The starting design is a 66-residue helical minibinder, modelled with its first, third and fourth helices against a cytochrome c from Alphaproteobacteria.

Target: MLKLHLRTVPVGASLLCAAIAQAQPAAPAPENAPFEVEQVFAGTCGFCHSDGGRAAGKGPQLMNSPRDDDFLRNRIKLGKQGAMPAFDGAFTDAQIDLIVKYIRALKPREG

Starting design: SNNDKALDALVDWELRKARELSRKKGIDTSEFERDLEKAREMRSMKAFIETNMAHPEIMKEVVKLQ

Folding the sequences together gives this model.
């Protein structure tokens, strides 16, 4: 009879140096921060969609886009291979709708 | 991948803007820059976007640069 389990580690070494604060909250992401769509656009979309989306750059101008809202939502969600990243893992559907609303509200700059 | 290349380009672009703000306006961008590098290390577009949302004082200045 082979006995290879003579290494019983004493289980009583569980020292609770801080049995006090086990209420480590699930760290709420700061979810109540408002979705400042203009700032998000400038930091994310503005790399390719220049001048707040008013001009073309690496991507097309978005102001006065001839595409309908379903096209814009799906393009933001799914991207286009080789041209535009997909954002469905990074923006919620509600946030994508806010971006589309921002695009539809674009007007020329005064100046 | 397409998203990985985009993330690298976006992080590089925002790092350049952060350094411009630090040089020209004296804004402390060090925490923002560390958070951008972390998002790149994580390969996470979500973390990149969340970094922007967590730094509204810097993002207001980025809006002015566009």
């Amino acid at each position: 009879m082979l006995k290879l389990h003579l290494r019983t580690v004493p289980v009583g070494a569980s020292l609770l140096c801080a049995a006090i604060a086990q209420a480590q909250p699930a760290a709420p992401a700061p979810e109540n921060a408002p979705f400042e769509v203009e700032q998000v656009f400038a930091g994310t979309c503005g790399f390719c969609h220049s001048d707040g989306g008013r001009a073309a750059g690496k991507g097309p101008q978005l102001m006065n886009s001839p595409r309908d809202d379903d096209f814009l939502r799906n393009r933001i969600k799914l991207g286009k291979q080789g041209a535009m990243p997909a954002f469905d893992g990074a923006f919620t559907d509600a946030q994508i709708d806010l971006i589309v609303k921002y695009i539809r509200a674009l007007k020329p700059r005064e100046g | 991948s397409n998203n990985d290349k985009a993330l690298d380009a976006l992080v590089d672009w925002e790092l350049r803007k952060a350094r411009e703000l630090s040089r020209k306006k004296g804004i402390d961008t060090s925490e923002f820059e560390r958070d951008l590098e972390k998002a790149r290390e994580m390969r996470s577009m979500k973390a990149f976007i969340e970094t922007n949302m967590a730094h509204p004082e810097i993002m207001k200045e980025v809006v002015k640069l566009q």

On binder helix 1, A9, L10 and W13 gather around target F47, while N2 and N3 hydrogen-bond to the backbone of target M84 and A86. Helix 3 sets M45, I49 and M53 against a hydrophobic surface that includes target F35, F87 and F91. Helix 4 rests on target E38 and Q39. All structures here are predicted, and every binding outcome is computed from them, not measured. The starting design serves as the first reference.

The first mutant changes M to Y at position 59, where the methionine lies against target Q39. Predicted target engagement falls far below that of the reference. No reliable bound arrangement emerges, so it is only an inference that a rigid ring fits poorly where a flexible chain sat.

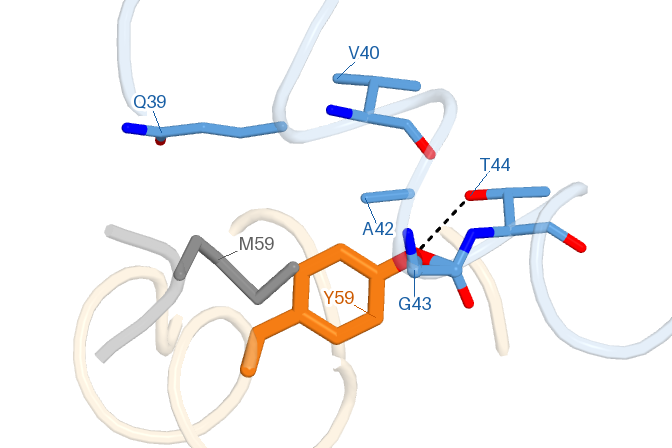
M to Y at position 59, with the old side chain gray, the new one orange, and target Q39, V40, A42, G43 and T44 blue. Here and below, any dashes link polar atoms that lie close in one sampled model; some don't hold up in repeat predictions, and the text doesn't count them.

The next mutant combines A to E at position 6, which touches target P85, with M to R at position 59, beside target Q39. Owing to the pair, the predicted complex weakens greatly. The binder cannot be placed with confidence. Burying charge at either formerly nonpolar site could be costly, but the two effects cannot be separated.

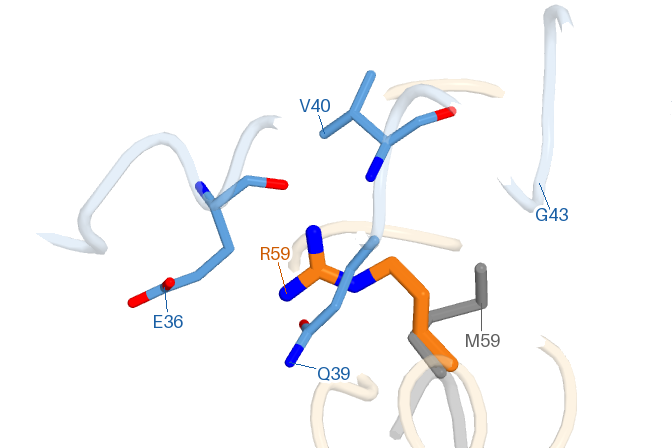
M to R at position 59, laid onto the reference pose near target E36, Q39, V40 and G43.

L to F at position 10 comes with K to I at position 46. The leucine contacts target T44 and F47, and the lysine contacts target A90. Grafting both onto the reference sharply loosens its predicted grip. There is no dependable pose to inspect, though the larger ring may crowd the middle of the interface.

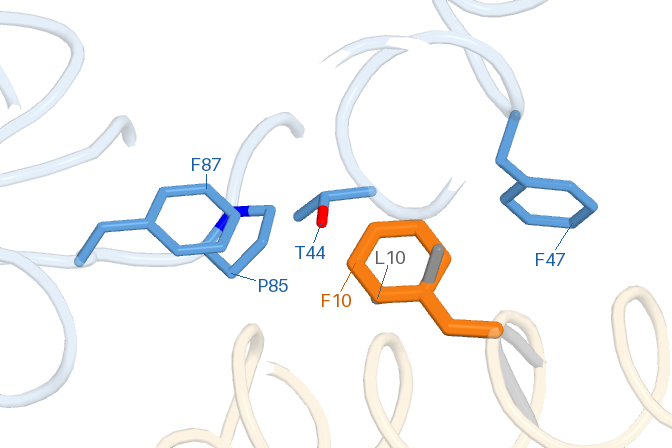
L to F at position 10, laid onto the reference pose among target T44, F47, P85 and F87.

M to Q at position 59 puts an amide in place of the methionine next to target Q39. The computed interaction is essentially unaffected, and the reference stays. The binder sits differently, however, with Q59 hydrogen-bonded to target K58, so the tie says little about how glutamine suits the original site.

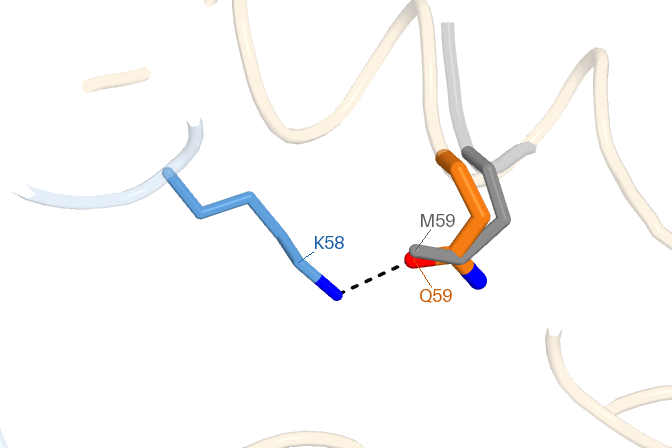
M to Q at position 59 near target K58, with the old binder laid onto the new pose.

Q to E at position 66 alters the binder's terminal residue, which only grazes target E38, A42, D51, G52 and R109. Benchmarked against the reference, this mutant ranks far higher for predicted binding and becomes the new reference. E66 rests on target A42, hydrogen-bonds to the backbone of target G52 and forms a salt bridge with target R109, while binder I49 loses touch with target T44. Glutamate is nearly the same shape as glutamine, so its charge probably secures a loosely held end.

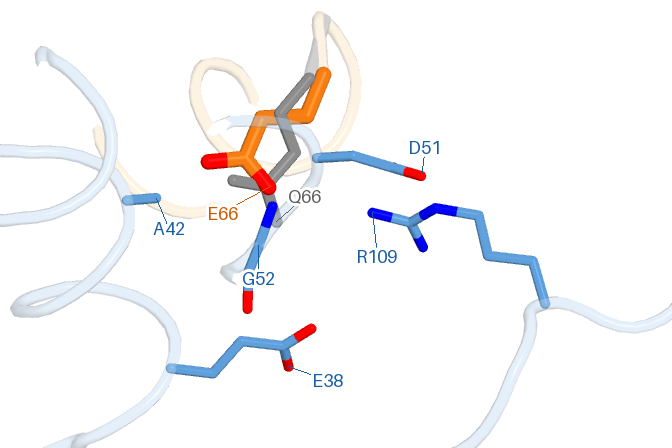
Q to E at position 66, with target E38, A42, D51, G52 and R109.

With E66 carried forward, E to D at position 14 is paired with M to V at position 53. In the reference, E14 touches target G43 and M53 touches target A33 and F35. Modelled engagement is greatly reduced. Both shorter residues keep their partners, but helix 3 contacts rearrange: binder N52 replaces F48 against target G43, and binder I49 trades target A90 for T44. Shorter side chains may make the binder settle less favorably.

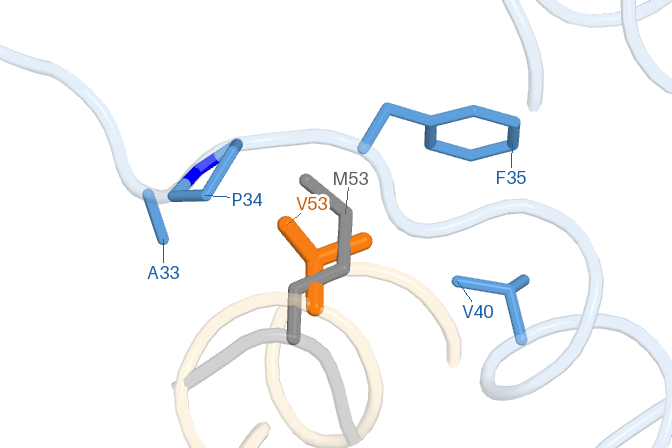
M to V at position 53, with target A33, P34, F35 and V40.

Next come N to I at position 2 and K to R at position 46. The asparagine hydrogen-bonds to the backbone of target M84, and the lysine leans on target A90. With these replacements, the complex is predicted to weaken severely. R46 still meets target A90, whereas I2 lies against target G82 without the hydrogen bond. Losing that bond is a plausible cause, although neither replacement is tested alone.

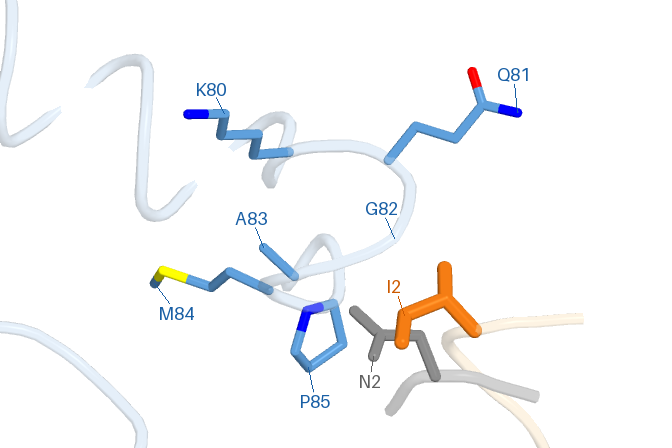
N to I at position 2, beside the target loop from K80 to P85.

E to Y at position 14, against target G43, accompanies P to S at position 56, which just brushes target Q39. Adding them to the reference loosens its modelled grip drastically. No trustworthy pose results. Tyrosine may be too bulky for the close approach to the target helix, or losing proline may alter the start of binder helix 4.

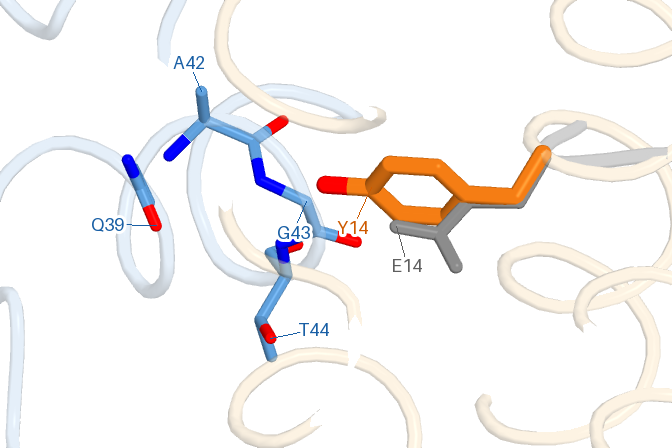
E to Y at position 14, laid onto the reference pose near target Q39, A42, G43 and T44.

P to Y at position 56 places a large ring where proline makes that faint contact with target Q39. The predicted interaction suffers badly. Y56 reaches target E36 and Q39, and binder V63 gains target A42. Meanwhile binder W13 loses target A42, and binder E14 and F48 both lose target G43. The added contact at the edge seems to lever the center away.

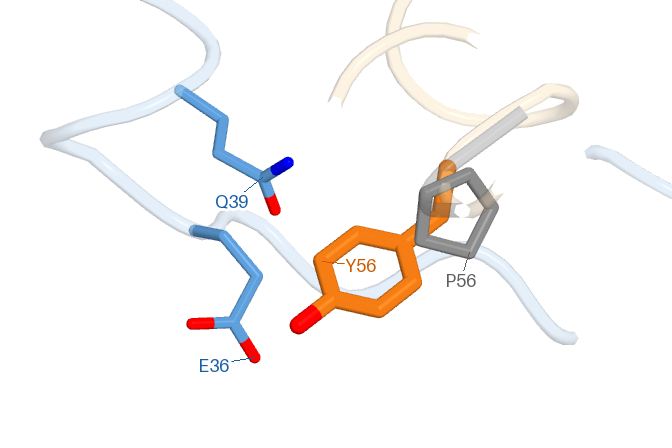
P to Y at position 56, with target E36 and Q39.

M to L at position 53 is combined with K to L at position 60. The methionine lies on target A33 and F35, and the lysine scarcely reaches target Q39. Against the reference, the mutant ranks far lower for computed binding. L53 keeps target F35 and exchanges A33 for V40, while L60 remains peripheral. As with valine, branching at position 53 may fit poorly, but both observations involve a second replacement.

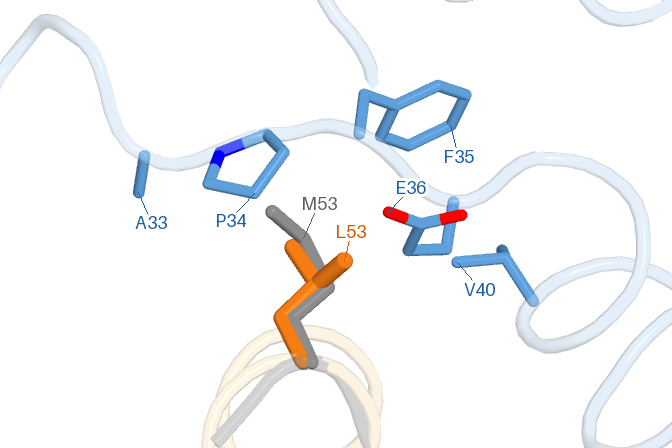
M to L at position 53, with target A33, P34, F35, E36 and V40.

N to H at position 3 replaces a residue that sits on target P85 and hydrogen-bonds to the backbone of target A86. The predicted effect is reduced engagement relative to the reference. H3 has no stable contact with the target, suggesting that its ring cannot reproduce the amide's fit against this loop.

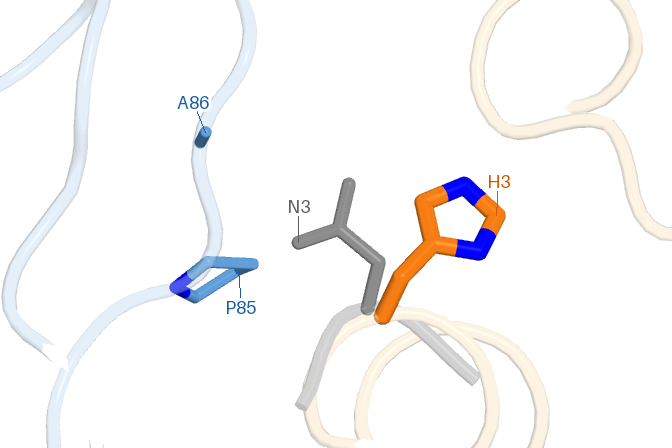
N to H at position 3, with target P85 and A86.

E to D at position 14 now appears alone, shortening the side chain beside target G43 by one methylene. Owing to this replacement, the modelled complex weakens greatly. D14 still touches target G43, but binder L10, F48 and M53 lose target T44, G43 and A33, respectively. The charge is unchanged, so shorter reach or aspartate's poorer helix propensity is the likely cause. This replacement could also account for the earlier loss alongside V53.

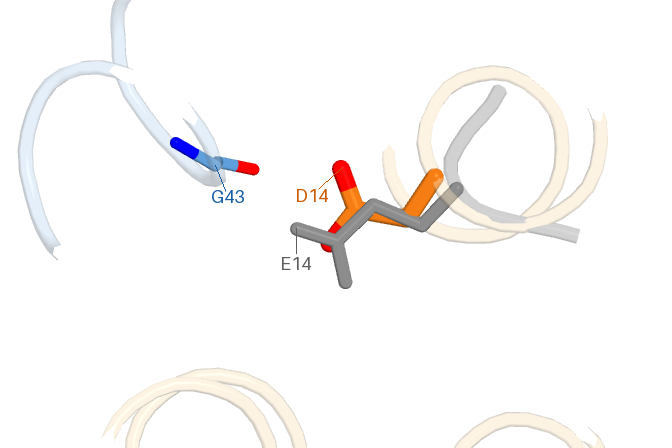
E to D at position 14, with target G43.

N to Q at position 52 lengthens a helix 3 residue that hardly reaches target G43. Grafting it onto the reference improves the predicted grip, and the mutant becomes the reference. Q52 lies against target G43 and hydrogen-bonds to target T44, although binder F48 loses target G43 and binder M53 loses target A33. The extra methylene apparently brings the amide within bonding distance.

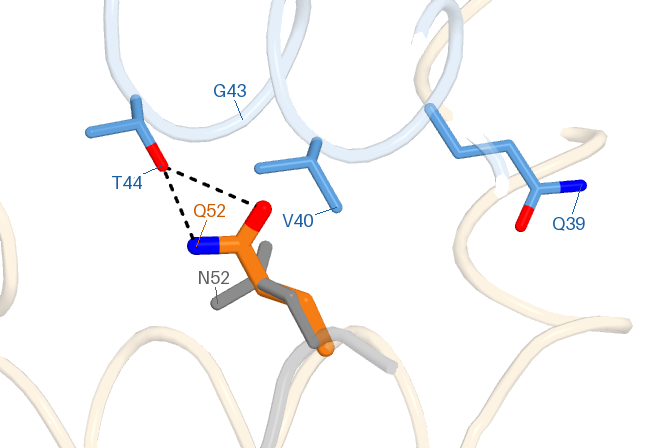
N to Q at position 52, with target Q39, V40, G43 and T44.

On the background of Q52 and E66, A to V at position 9 joins K to R at position 17. The alanine touches target F47, and the lysine hydrogen-bonds to the backbone of target A42. The computed interaction suffers. Both new residues preserve those contacts, but binder E14 loses target G43. Valine's modest helix propensity or arginine's bulk could be shifting helix 1.

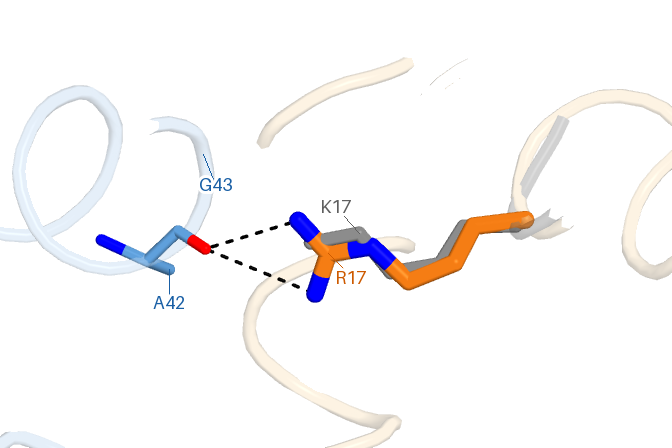
K to R at position 17, with target A42 and G43.

K to F at position 38 changes a helix 2 residue with no persistent target contact. Compared with the reference, the mutant ranks about equally for predicted binding and is not kept. F38 finds no lasting partner either, which probably explains the tie. Binder I49 picks up target V40 and T44 without evident benefit.

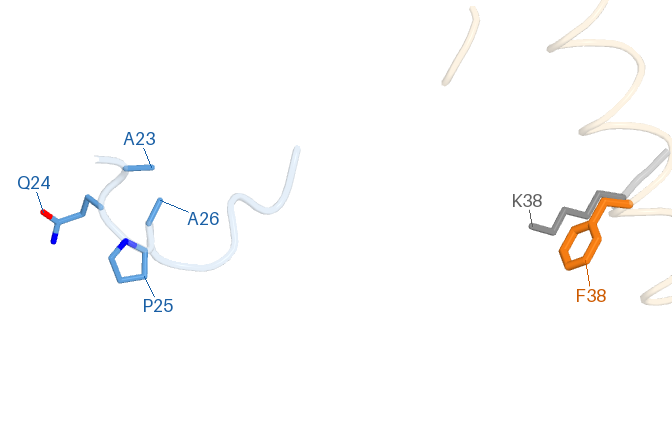
K to F at position 38, with target A23, Q24, P25 and A26.

E to M at position 14 is made together with E to Q at position 66. E14 touches target G43, while E66 rests on target A42 and pairs with target R109. Predicted engagement improves, making this the new reference. M14 keeps target G43, Q66 keeps target A42 without the salt bridge, and binder Q52 gains a hydrogen bond to the backbone of target G43. Methionine is long, unbranched and uncharged, and may suit this glycine surface better than a carboxylate. The earlier advantage of glutamate at position 66 fits that reading, but neither replacement is isolated on this background.

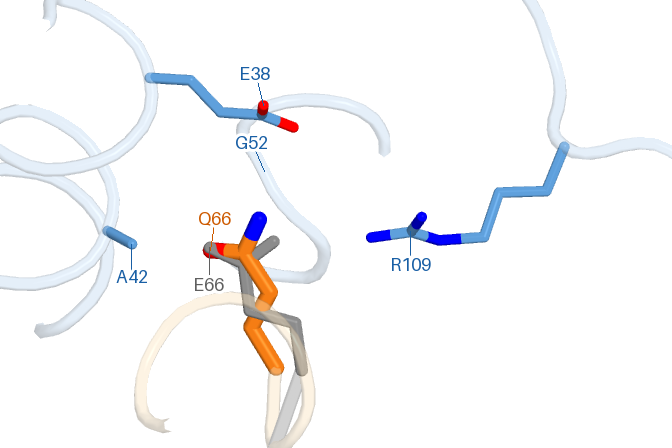
E to Q at position 66, with target E38, A42, G52 and R109.

A to L at position 9, against target F47, comes with K to R at position 60, at the fringe of target Q39. With both in place, the predicted complex holds about as before, and the reference stands. L9 still meets target F47, and R60 stays marginal. Position 9 appears to have room for a larger side chain.

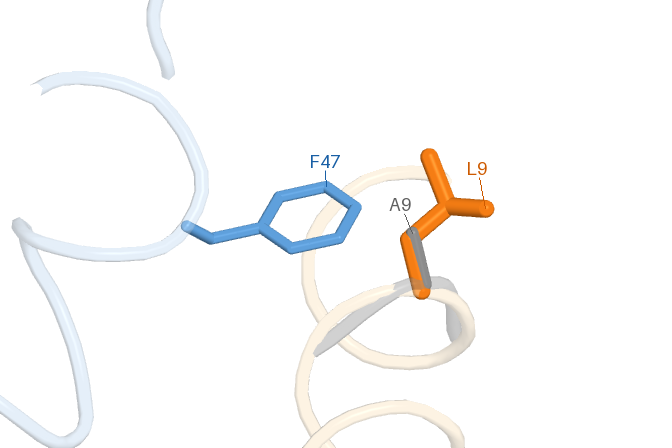
A to L at position 9, with target F47.

N to L at position 3 removes the amide that lies on target P85 and bonds to the backbone of target A86. Placing it in the reference leaves the expected grip about unchanged, and it is not carried forward. L3 only skims those residues, and binder N2 loses its bond to target M84. The contacts do not explain why leucine is tolerated when histidine, on an earlier reference, is not.

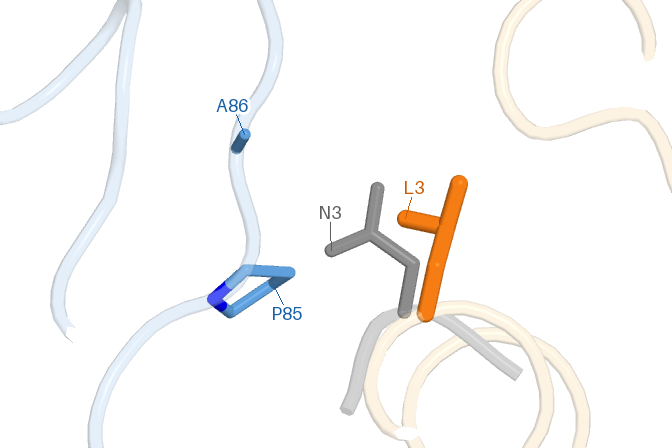
N to L at position 3, with target P85 and A86.

A to T at position 9 puts a small polar side chain where alanine meets target F47. The modelled interaction is largely unaffected, so the reference remains. T9 keeps that contact, and binder I49 gains target A90. Threonine branches as valine does, so branching alone is unlikely to explain the loss with V9 and R17.

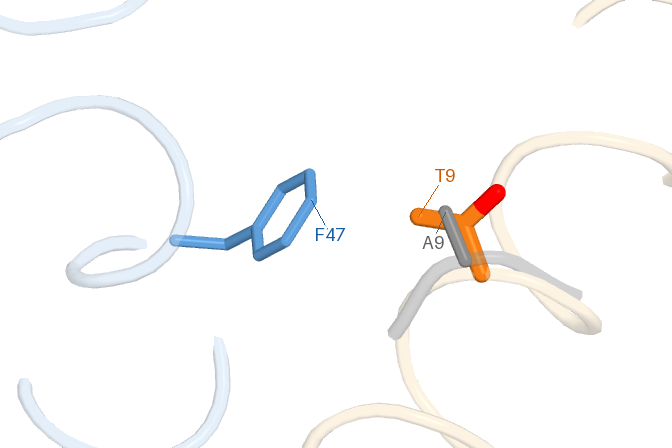
A to T at position 9, with target F47.

The best design overall differs from the start by E to M at position 14 and N to Q at position 52, with position 66 back at glutamine. It ranks far above the start for predicted binding, and its interface is modelled with confidence.

Final design: SNNDKALDALVDWMLRKARELSRKKGIDTSEFERDLEKAREMRSMKAFIETQMAHPEIMKEVVKLQ

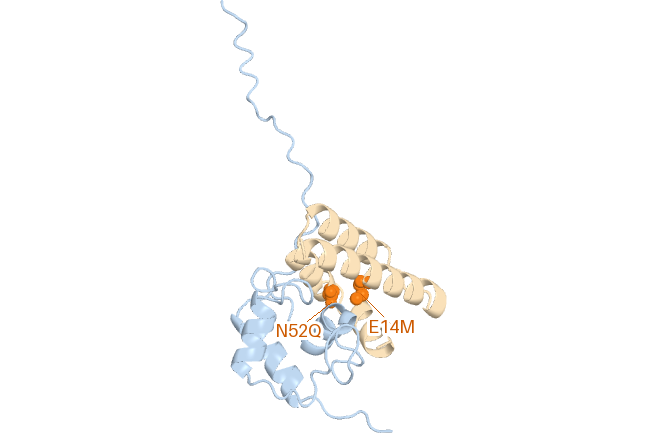
The whole final complex, with the target pale blue, the binder pale orange, and the changed side chains M14 and Q52 as orange spheres.

The predictions favor a binder that fits closely around target G43 and T44 and covers the neighboring phenylalanines with nonpolar side chains. Binder A9, L10 and W13 cover target F47, while binder M45, I49 and M53 meet target F87, F91 and F35, respectively. Position 52 favors an amide long enough to hydrogen-bond to target T44. Position 14 does best in designs with a long, flexible side chain, methionine or glutamate, and poorly with aspartate.

At the edges, an acid at binder position 66 can pair with target R109 for a large predicted gain, although the best design does without it. Binder N2 and N3 bond to the target's loop backbone, but those bonds appear dispensable in the final background. Positions 9 and 38 tolerate some variation without benefit. The predictions argue against tyrosine at positions 56 and 59 and histidine at position 3. Less certainly, since the evidence comes from paired replacements, they also favor keeping L10 and M53 and avoiding a ring at position 14 or new charges at positions 6 and 59.